# Nanobody mutations at a mixed polar and nonpolar site on a zeta toxin family protein

The site on this *Bacillus atrophaeus* zeta toxin family protein intersperses aliphatic and aromatic side chains with lysines and glutamates. A binder has to cover the nonpolar surface without leaving nearby charges buried and unpaired. All structures and binding outcomes here are computational predictions, and none has been measured.

Target: MPKYYTGFKIKSKGYFVTLIIVDVPIEIAKERNKVRYMKTGRMVPESILMKTHQAIPSSYLALKDYVDEYYLYDTRNGKPVLIAEKNQENGEIIHESELLEEFLKKMN

Starting nanobody: QVQLQESGGGLVQPGGSLRLSCAASGDISTFLLSGWYRQSPGKQRELVATITLSGRTYHVYSVKGRFTISRENAKNAWYLQMNSLKPEDTGVYYCHAWDIDLEESWGQGTQVTVSS

Structure prediction before any mutation:
Amino acid sequence: MPKYYTGFKIKSKGYFVTLIIVDVPIEIAKERNKVRYMKTGRMVPESILMKTHQAIPSSYLALKDYVDEYYLYDTRNGKPVLIAEKNQENGEIIHESELLEEFLKKMN
Amino acid sequence: QVQLQESGGGLVQPGGSLRLSCAASGDISTFLLSGWYRQSPGKQRELVATITLSGRTYHVYSVKGRFTISRENAKNAWYLQMNSLKPEDTGVYYCHAWDIDLEESWGQGTQVTVSS
């Protein structure tokens, strides 16, 4: 379930490629995974959860220059906060530099 | 799961206009990408337009300048204004969204027929 971890999707719109990335702190992903287990009997193994959180910033860095647009969101509070974007009108814009640094540090 | 319902389809003459609405059963302020697709008989469903949460829009070449996507968070809805309609715009129009969990939702579709 995407609700329990950081992830991304790529949408091809004909010749136009959009990358959407969502992120939460790992501690929030772990807590949401616990809640899912209590309700459904299913959970993502923690090792998979950790690998996913560590891999997504690398994927963002590898893909962002090859897509026509991207939107990176923090969703920790259940409401999206736009961290950074690339759009056709303005190019790349960093809206939340501290959240971006937090996201990128997950690679380490 | 949020439910999506289209309205505003119908029969219209070439050169006419229609406004499609997509009503959501929940709060769309968490939809990261909203859009419209269409499907003509015997063809695959194709993208028409998208709008992001931040208001950035994309329209496919065949409708650019004639169709305009918009969204209204307060009404939990987004729209497709279709002007200068052509027979090739005939098809079933579906609204579509990705939420903050990257889950997709689809409407049931509304028929648009452009014929003299």
């Amino acid at each position: 379930m995407p609700k329990y971890y950081t992830g991304f999707k790529i949408k091809s719109k004909g010749y136009f490629v959009t990358l959407i990335i969502v992120d939460v702190p790992i501690e929030i992903a772990k807590e949401r995974n616990k809640v899912r287990y209590m309700k459904t009997g299913r959970m993502v193994p923690e090792s998979i959860l950790m690998k996913t959180h560590q891999a997504i910033p690398s994927s963002y860095l590898a893909l962002k220059d090859y897509v026509d647009e991207y939107y990176l969101y923090d969703t920790r509070n259940g409401k999206p906060v736009l961290i950074a974007e690339k759009n056709q009108e303005n190019g790349e814009i960093i809206h939340e530099s501290e959240l971006l640094e937090e996201f990128l540090k997950k690679m380490n | 799961q949020v439910q999506l319902q289209e309205s505003g389809g119908g029969l219209v003459q070439p050169g006419g206009s229609l406004r499609l609405s997509c009503a959501a059963s929940g709060d769309i302020s968490t939809f990261l990408l909203s859009g419209w697709y269409r499907q003509s008989p015997g063809k695959q469903r194709e993208l028409v337009a998208t709008i992001t949460l931040s208001g950035r829009t994309y329209h496919v070449y065949s409708v650019k300048g004639r169709f305009t996507i918009s969204r209204e968070n307060a009404k939990n809805a987004w729209y497709l204004q279709m002007n200068s309609l052509k027979p090739e715009d005939t098809g079933v129009y579906y609204c579509h969204a990705w939420d903050i969990d990257l889950e997709e939702s689809w409407g049931q579709g509304t028929q648009v027929t452009v014929s003299s």

Numbering is sequential along each chain and follows no antibody scheme. Residues belong to the binder unless labelled as the target's. Each variant is built on the parent, the best design so far, and compared with it.

## 1. T52F and I100N

With T52F and I100N, the variant matches the starting design in silico, so neither is kept. In CDR2, T52 rests on target Y71, while F52 also reaches target F8, T18 and I20. In CDR3, N100 gives up the packing of I100 on target T75 and hydrogen-bonds to the backbone of target G78. The pose shifts and framework Y37 loses its hydrogen bond to target K11, so gains and losses may cancel.

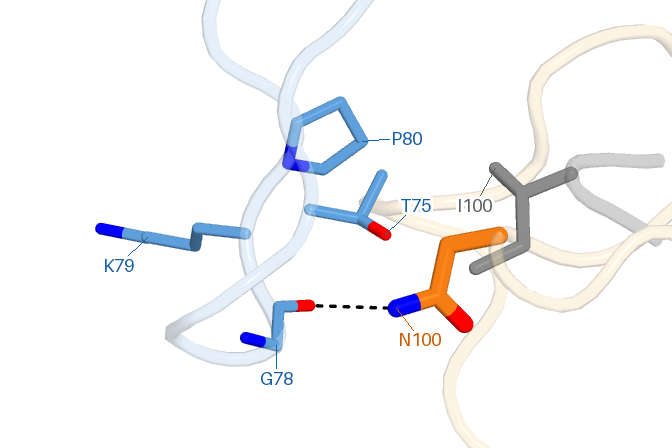
I100N near target T75, G78, K79 and P80, with the old side chain gray, the new one orange and target residues blue. These views use one predicted model apiece and draw its polar contacts as dashes; the text goes by what most predictions agree on, which may be fewer bonds.

## 2. S54A and Y58F

S54A with Y58F outperforms the parent in silico, and both are carried forward. Each removes a CDR2 hydroxyl. Position 54 only grazes the target before and after. F58 retains packing on target F16 but loses the tyrosine's contacts with target K13, including a hydrogen bond to its backbone. Shedding hydroxyls may make burial cheaper, although neither mutation is isolated.

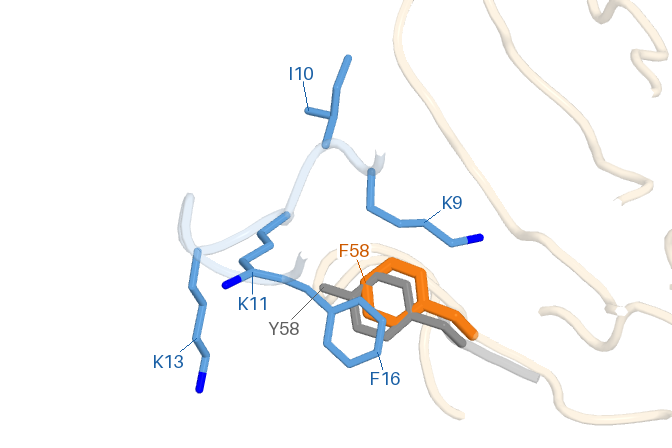
Y58F beside target I10, K13 and F16.

## 3. F58L

The F58L variant underperforms in silico. Leucine still meets target F16 and adds target I10, but T30 and D101 lose contact with target P80 and K3, respectively. A flat ring probably suits target F16 better than a branched chain does.

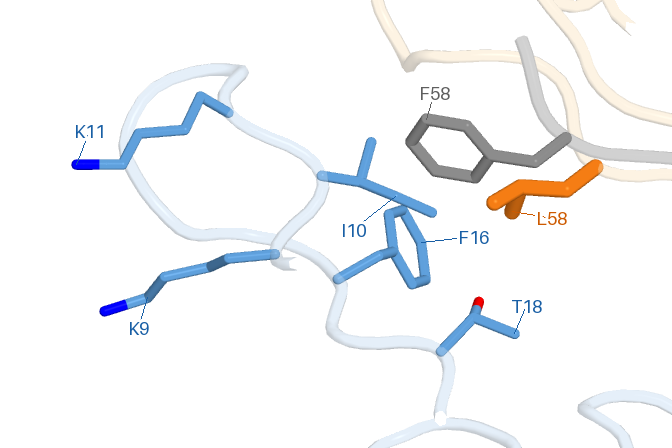
F58L near target I10, F16 and T18.

## 4. L53F

L53F underperforms the parent by a wide margin in silico. Both side chains pack on target Y73 and P80 from CDR2, so the contacts do not explain the drop. The larger, more rigid ring may fit this space poorly.

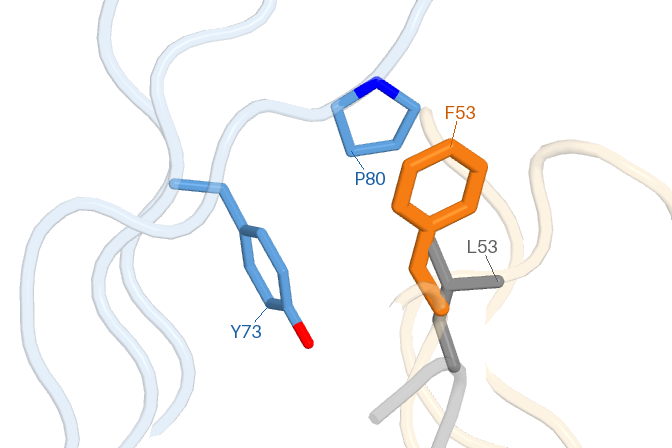
L53F with target Y73 and P80.

## 5. F58P and L102P

Combining F58P and L102P gives a variant that greatly underperforms in silico. P58 stays on target F16, but in CDR3, P102 leaves target V22 for target Y5. The pose shifts, separating T52 from target Y71 and breaking the salt bridge from R56 to target E85. Proline restricts the backbone and lacks an amide hydrogen, so either mutation could distort its segment.

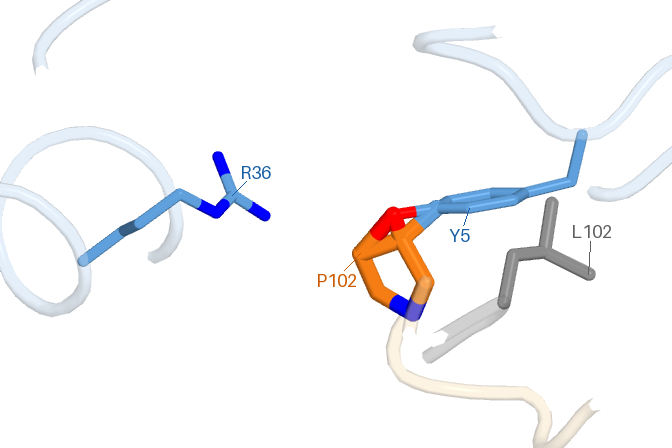
L102P near target Y5 and R36, with the old binder laid onto the new pose.

## 6. F58Y and L102K

F58Y paired with L102K underperforms heavily in silico. In a shifted pose, Y58 adds target F8 and I10 to its contact with target F16, while K102 moves from target V22 to target Y4. A charged amine is plausibly a poor replacement for leucine on a nonpolar patch, though the restored hydroxyl may also contribute.

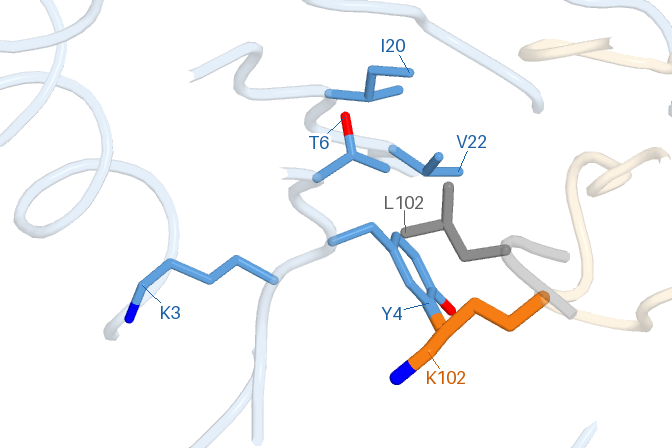
L102K near target Y4, I20 and V22.

## 7. I100T and D101K

In silico, I100T with D101K severely underperforms the parent. The smaller T100 keeps target T75 and P80 but loses target G78 and K79. D101 forms a salt bridge with target K3, whereas K101 finds no lasting partner. Charge repulsion and reduced packing could both account for the loss and the accompanying change of pose.

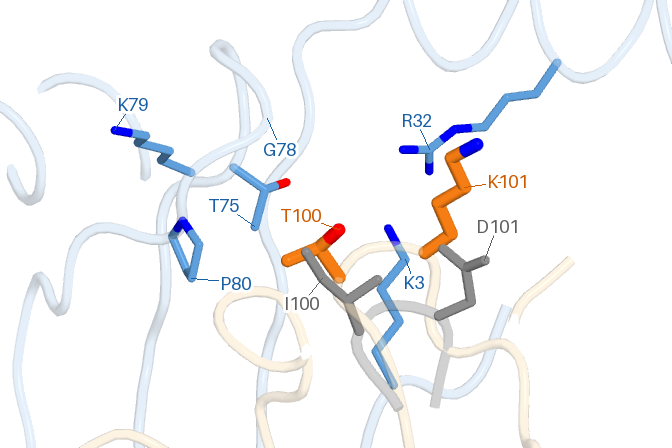
I100T and D101K near target K3, T75, G78, K79 and P80.

## 8. L102Y

On its own, L102Y underperforms in silico. Tyrosine packs on target V22 as leucine does, but the pose shifts and T30, I100 and D101 lose contacts with target P80, K79 and K3, respectively. Together with the proline and lysine variants, this suggests that a compact aliphatic side chain seats CDR3 best.

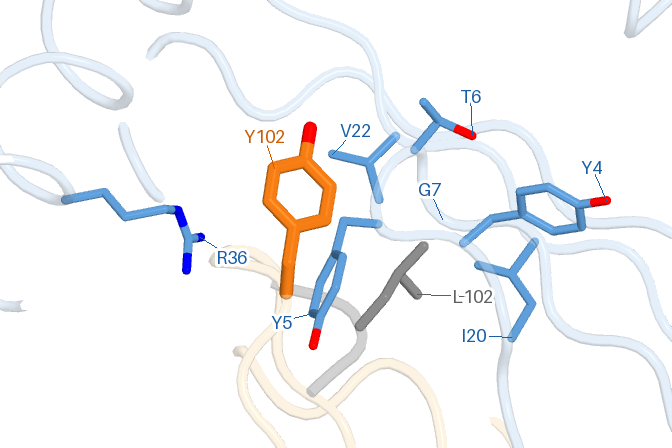
L102Y near target Y4, I20 and V22.

## 9. L33F and F58Y

The variant carrying L33F and F58Y underperforms in silico. In CDR1, L33 only brushes target I20, whereas F33 packs on target K11, K13, T18 and I20. Y58 adds target K13 alongside target F16. The broader contact leaves the result unexplained, though crowding near the lysines is possible.

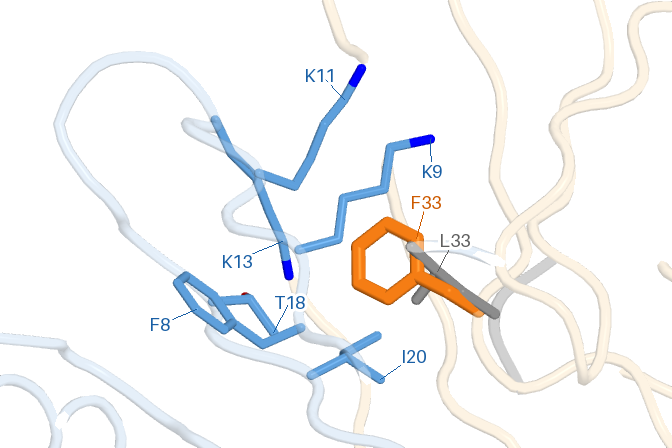
L33F among target K11, K13, T18 and I20.

## 10. R56H and I100W

Together, R56H and I100W underperform the parent in silico. In CDR2, R56 forms salt bridges with target E85 and E89, while H56 instead hydrogen-bonds to target E85 and N87. W100 reaches target R32 but loses target G78 and K79. D101 and E103 gain salt bridges to target R36, which apparently do not offset the cost of one or both mutations.

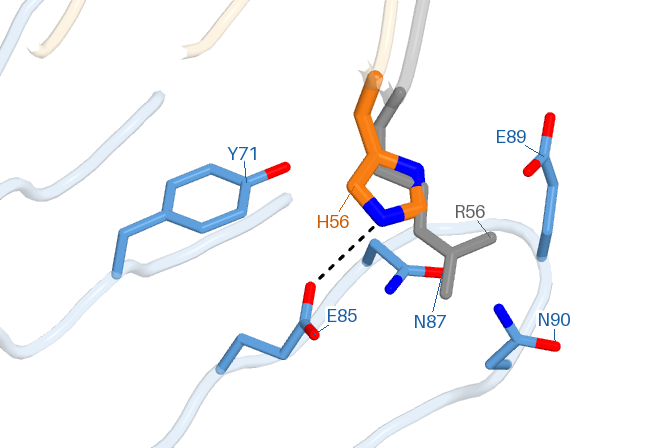
R56H near target Y71, E85, N87 and E89.

## 11. L53G and W98F

L53G combined with W98F underperforms in silico. Glycine has no side chain to maintain the packing on target Y73 and P80. In CDR3, F98 meets target K9 and K11 as well as the tryptophan's partner, target I20. The pose shifts and L32 leaves target I20, so lost nonpolar packing is a plausible cause.

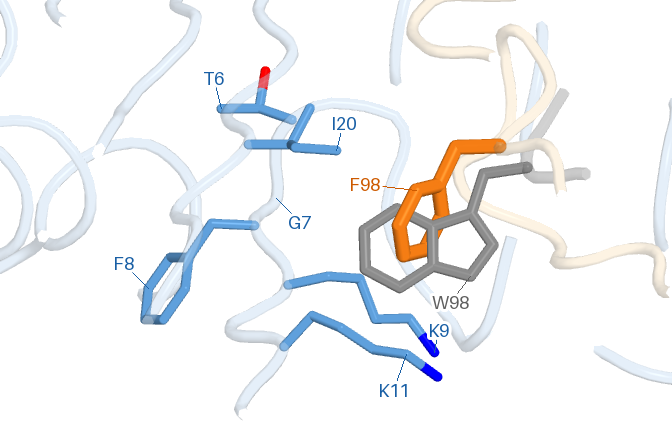
W98F near target K9, K11 and I20.

## 12. T30N and R56S

T30N with R56S performs on a par with the parent in silico and is not retained. In CDR1, N30 only skims target P80, where T30 packs. S56 replaces the arginine's packing and salt bridges with a hydrogen bond to target E69, and E103 gains a salt bridge to target K3. The arginine therefore appears replaceable despite its extensive contacts.

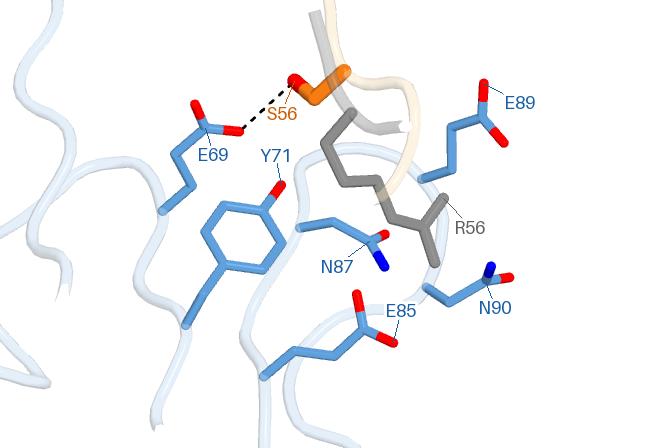
R56S near target E69, Y71, E85 and E89.

## 13. W98F

Tested alone, W98F underperforms in silico. W98 packs on target I20, whereas F98 makes only glancing contact with target G7. R56 also loses its salt bridge to target E89. Phenylalanine reaches target I20 in the shifted pose of variant 11, yet that variant also underperforms, suggesting that the larger indole fills this space better.

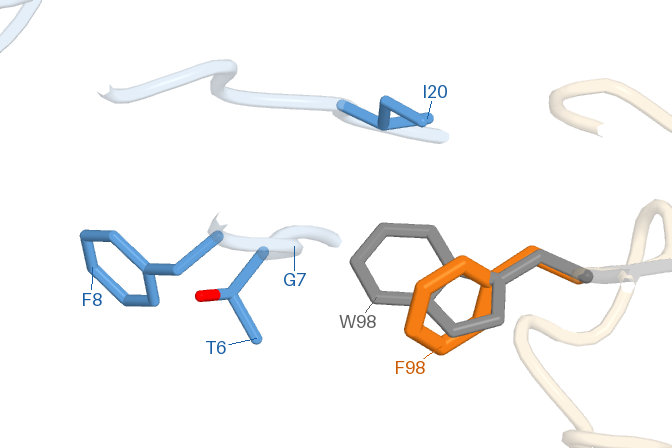
W98F near target G7, F8 and I20.

## 14. R56S and E104D

Pairing R56S with E104D yields a variant that outperforms in silico and becomes the parent. S56 again trades the arginine's contacts for a hydrogen bond to target E69. In CDR3, E104 has no consistent partner, but D104 forms a salt bridge with target K9. The shorter side chain may hold its carboxylate in a better position.

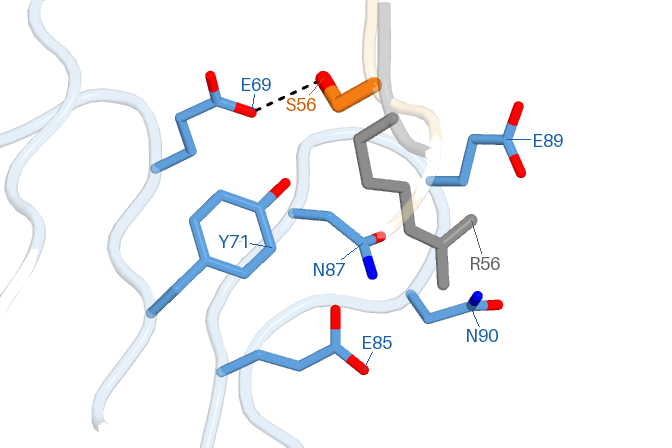
R56S with target E69, Y71, E85, N87 and E89.

## 15. T30N

T30N alone leaves performance essentially unchanged in silico and is dropped. Packing on target P80 again fades to a light touch, while D27 gains a salt bridge to target K79. If T30N is similarly neutral in variant 12, R56S is probably neutral too. That points to E104D as the source of the gain in variant 14, although it is never tested alone.

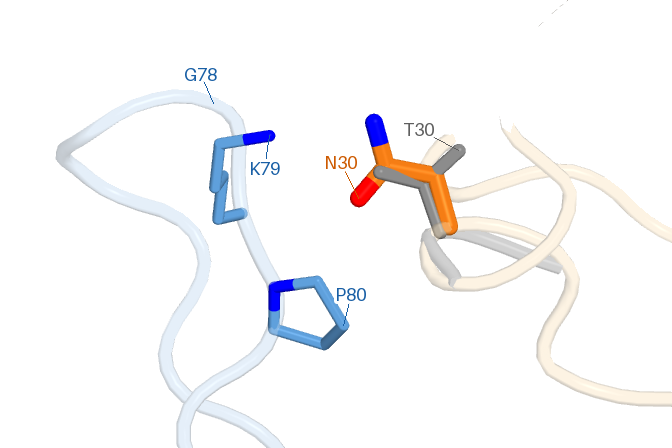
T30N beside target G78, K79 and P80.

## 16. L33F and L53Y

With L33F and L53Y, the design drastically underperforms in silico. In the parent, L33 packs on target K11 and L53 on target Y73 and P80. The variant has no reliably predicted binding mode, so its contacts cannot be interpreted. Both positions carry aromatic rings in earlier underperforming variants, consistent with limited room.

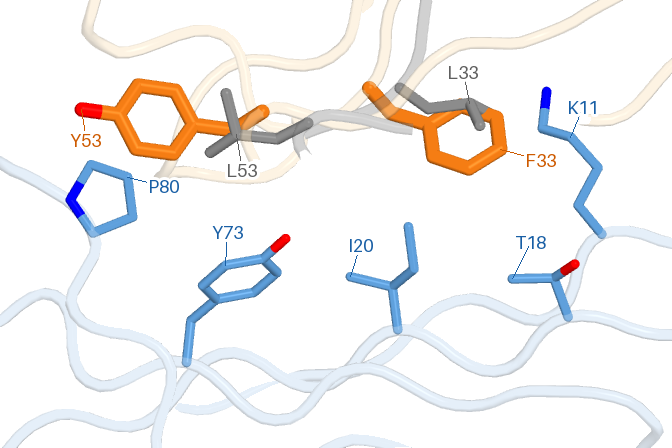
L33F and L53Y with target K11, I20, Y73 and P80.

## 17. L53I and I100S

L53I plus I100S underperforms sharply in silico. I53 still packs on target Y73 and P80, but S100 loses the packing of I100 on target T75, G78 and K79. The pose shifts, and Y37 loses its hydrogen bond to target K11. Serine may be too small to support CDR3, though the altered branching at position 53 could also matter.

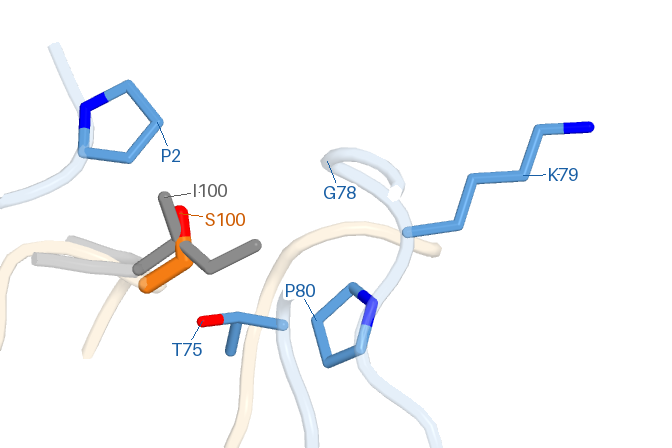
I100S near target T75, G78, K79 and P80.

## 18. D101F

D101F outperforms the parent in silico and is carried forward. In this parent, D101 has no salt bridge to target K3 and merely grazes target M1, while F101 packs on target P2. An aromatic face against a proline ring likely offers more than an unpaired carboxylate, even though I100 loses target T75 and K79 and T30 loses target P80.

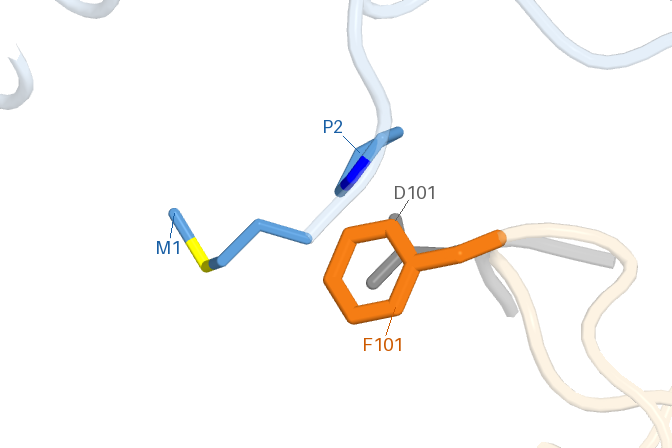
D101F beside target M1 and P2.

## 19. L32Q

The L32Q variant underperforms by a large margin in silico. From CDR1, L32 packs on target I20, Y73 and P80, but with glutamine the complex cannot be placed with confidence. A polar amide is probably costly to bury in this nonpolar cluster.

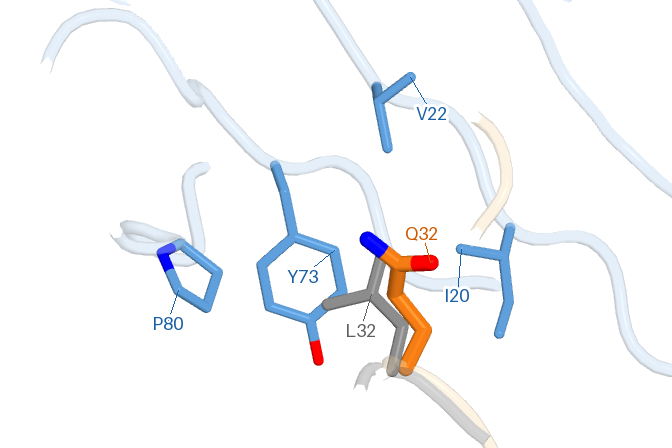
L32Q near target I20, V22, Y73 and P80, with the variant laid onto the earlier design's pose.

## Best design

Variant 18 is the best overall, carrying S54A, R56S, Y58F, D101F and E104D. It far outperforms the starting nanobody in silico, and its interface is predicted with confidence.

Final sequence: QVQLQESGGGLVQPGGSLRLSCAASGDISTFLLSGWYRQSPGKQRELVATITLAGSTFHVYSVKGRFTISRENAKNAWYLQMNSLKPEDTGVYYCHAWDIFLEDSWGQGTQVTVSS

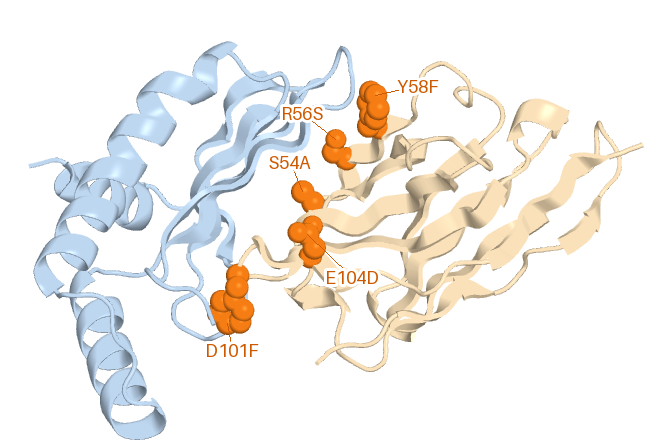
The final complex, with the target pale blue, the binder pale orange and side chains that differ from the start as orange spheres.

## What the predictions favor

The predictions favor a closely fitted nonpolar center. Leucines at 32 and 53 cover target Y73 and P80, while L32, W98 and L102 converge on target I20. L102 also packs on target F8 and V22 and forms a backbone hydrogen bond to target K9. Phenylalanine is favored at 58, against target F16, and at 101, against target P2. Isoleucine suits position 100, although asparagine is tolerated alongside T52F.

Polar contacts complete the modelled interface: Y37 with target K11, T50 with target K13, S56 with target E69 and D104 with target K9. Positions 30 and 56 appear to allow some variation.

The predictions disfavor glutamine at 32, aromatic rings at 53 and 102, leucine at 58 and phenylalanine at 98. Paired mutations give less certain warnings against phenylalanine at 33, glycine or isoleucine at 53, proline at 58 or 102, serine, threonine or tryptophan at 100, and lysine at 101 or 102.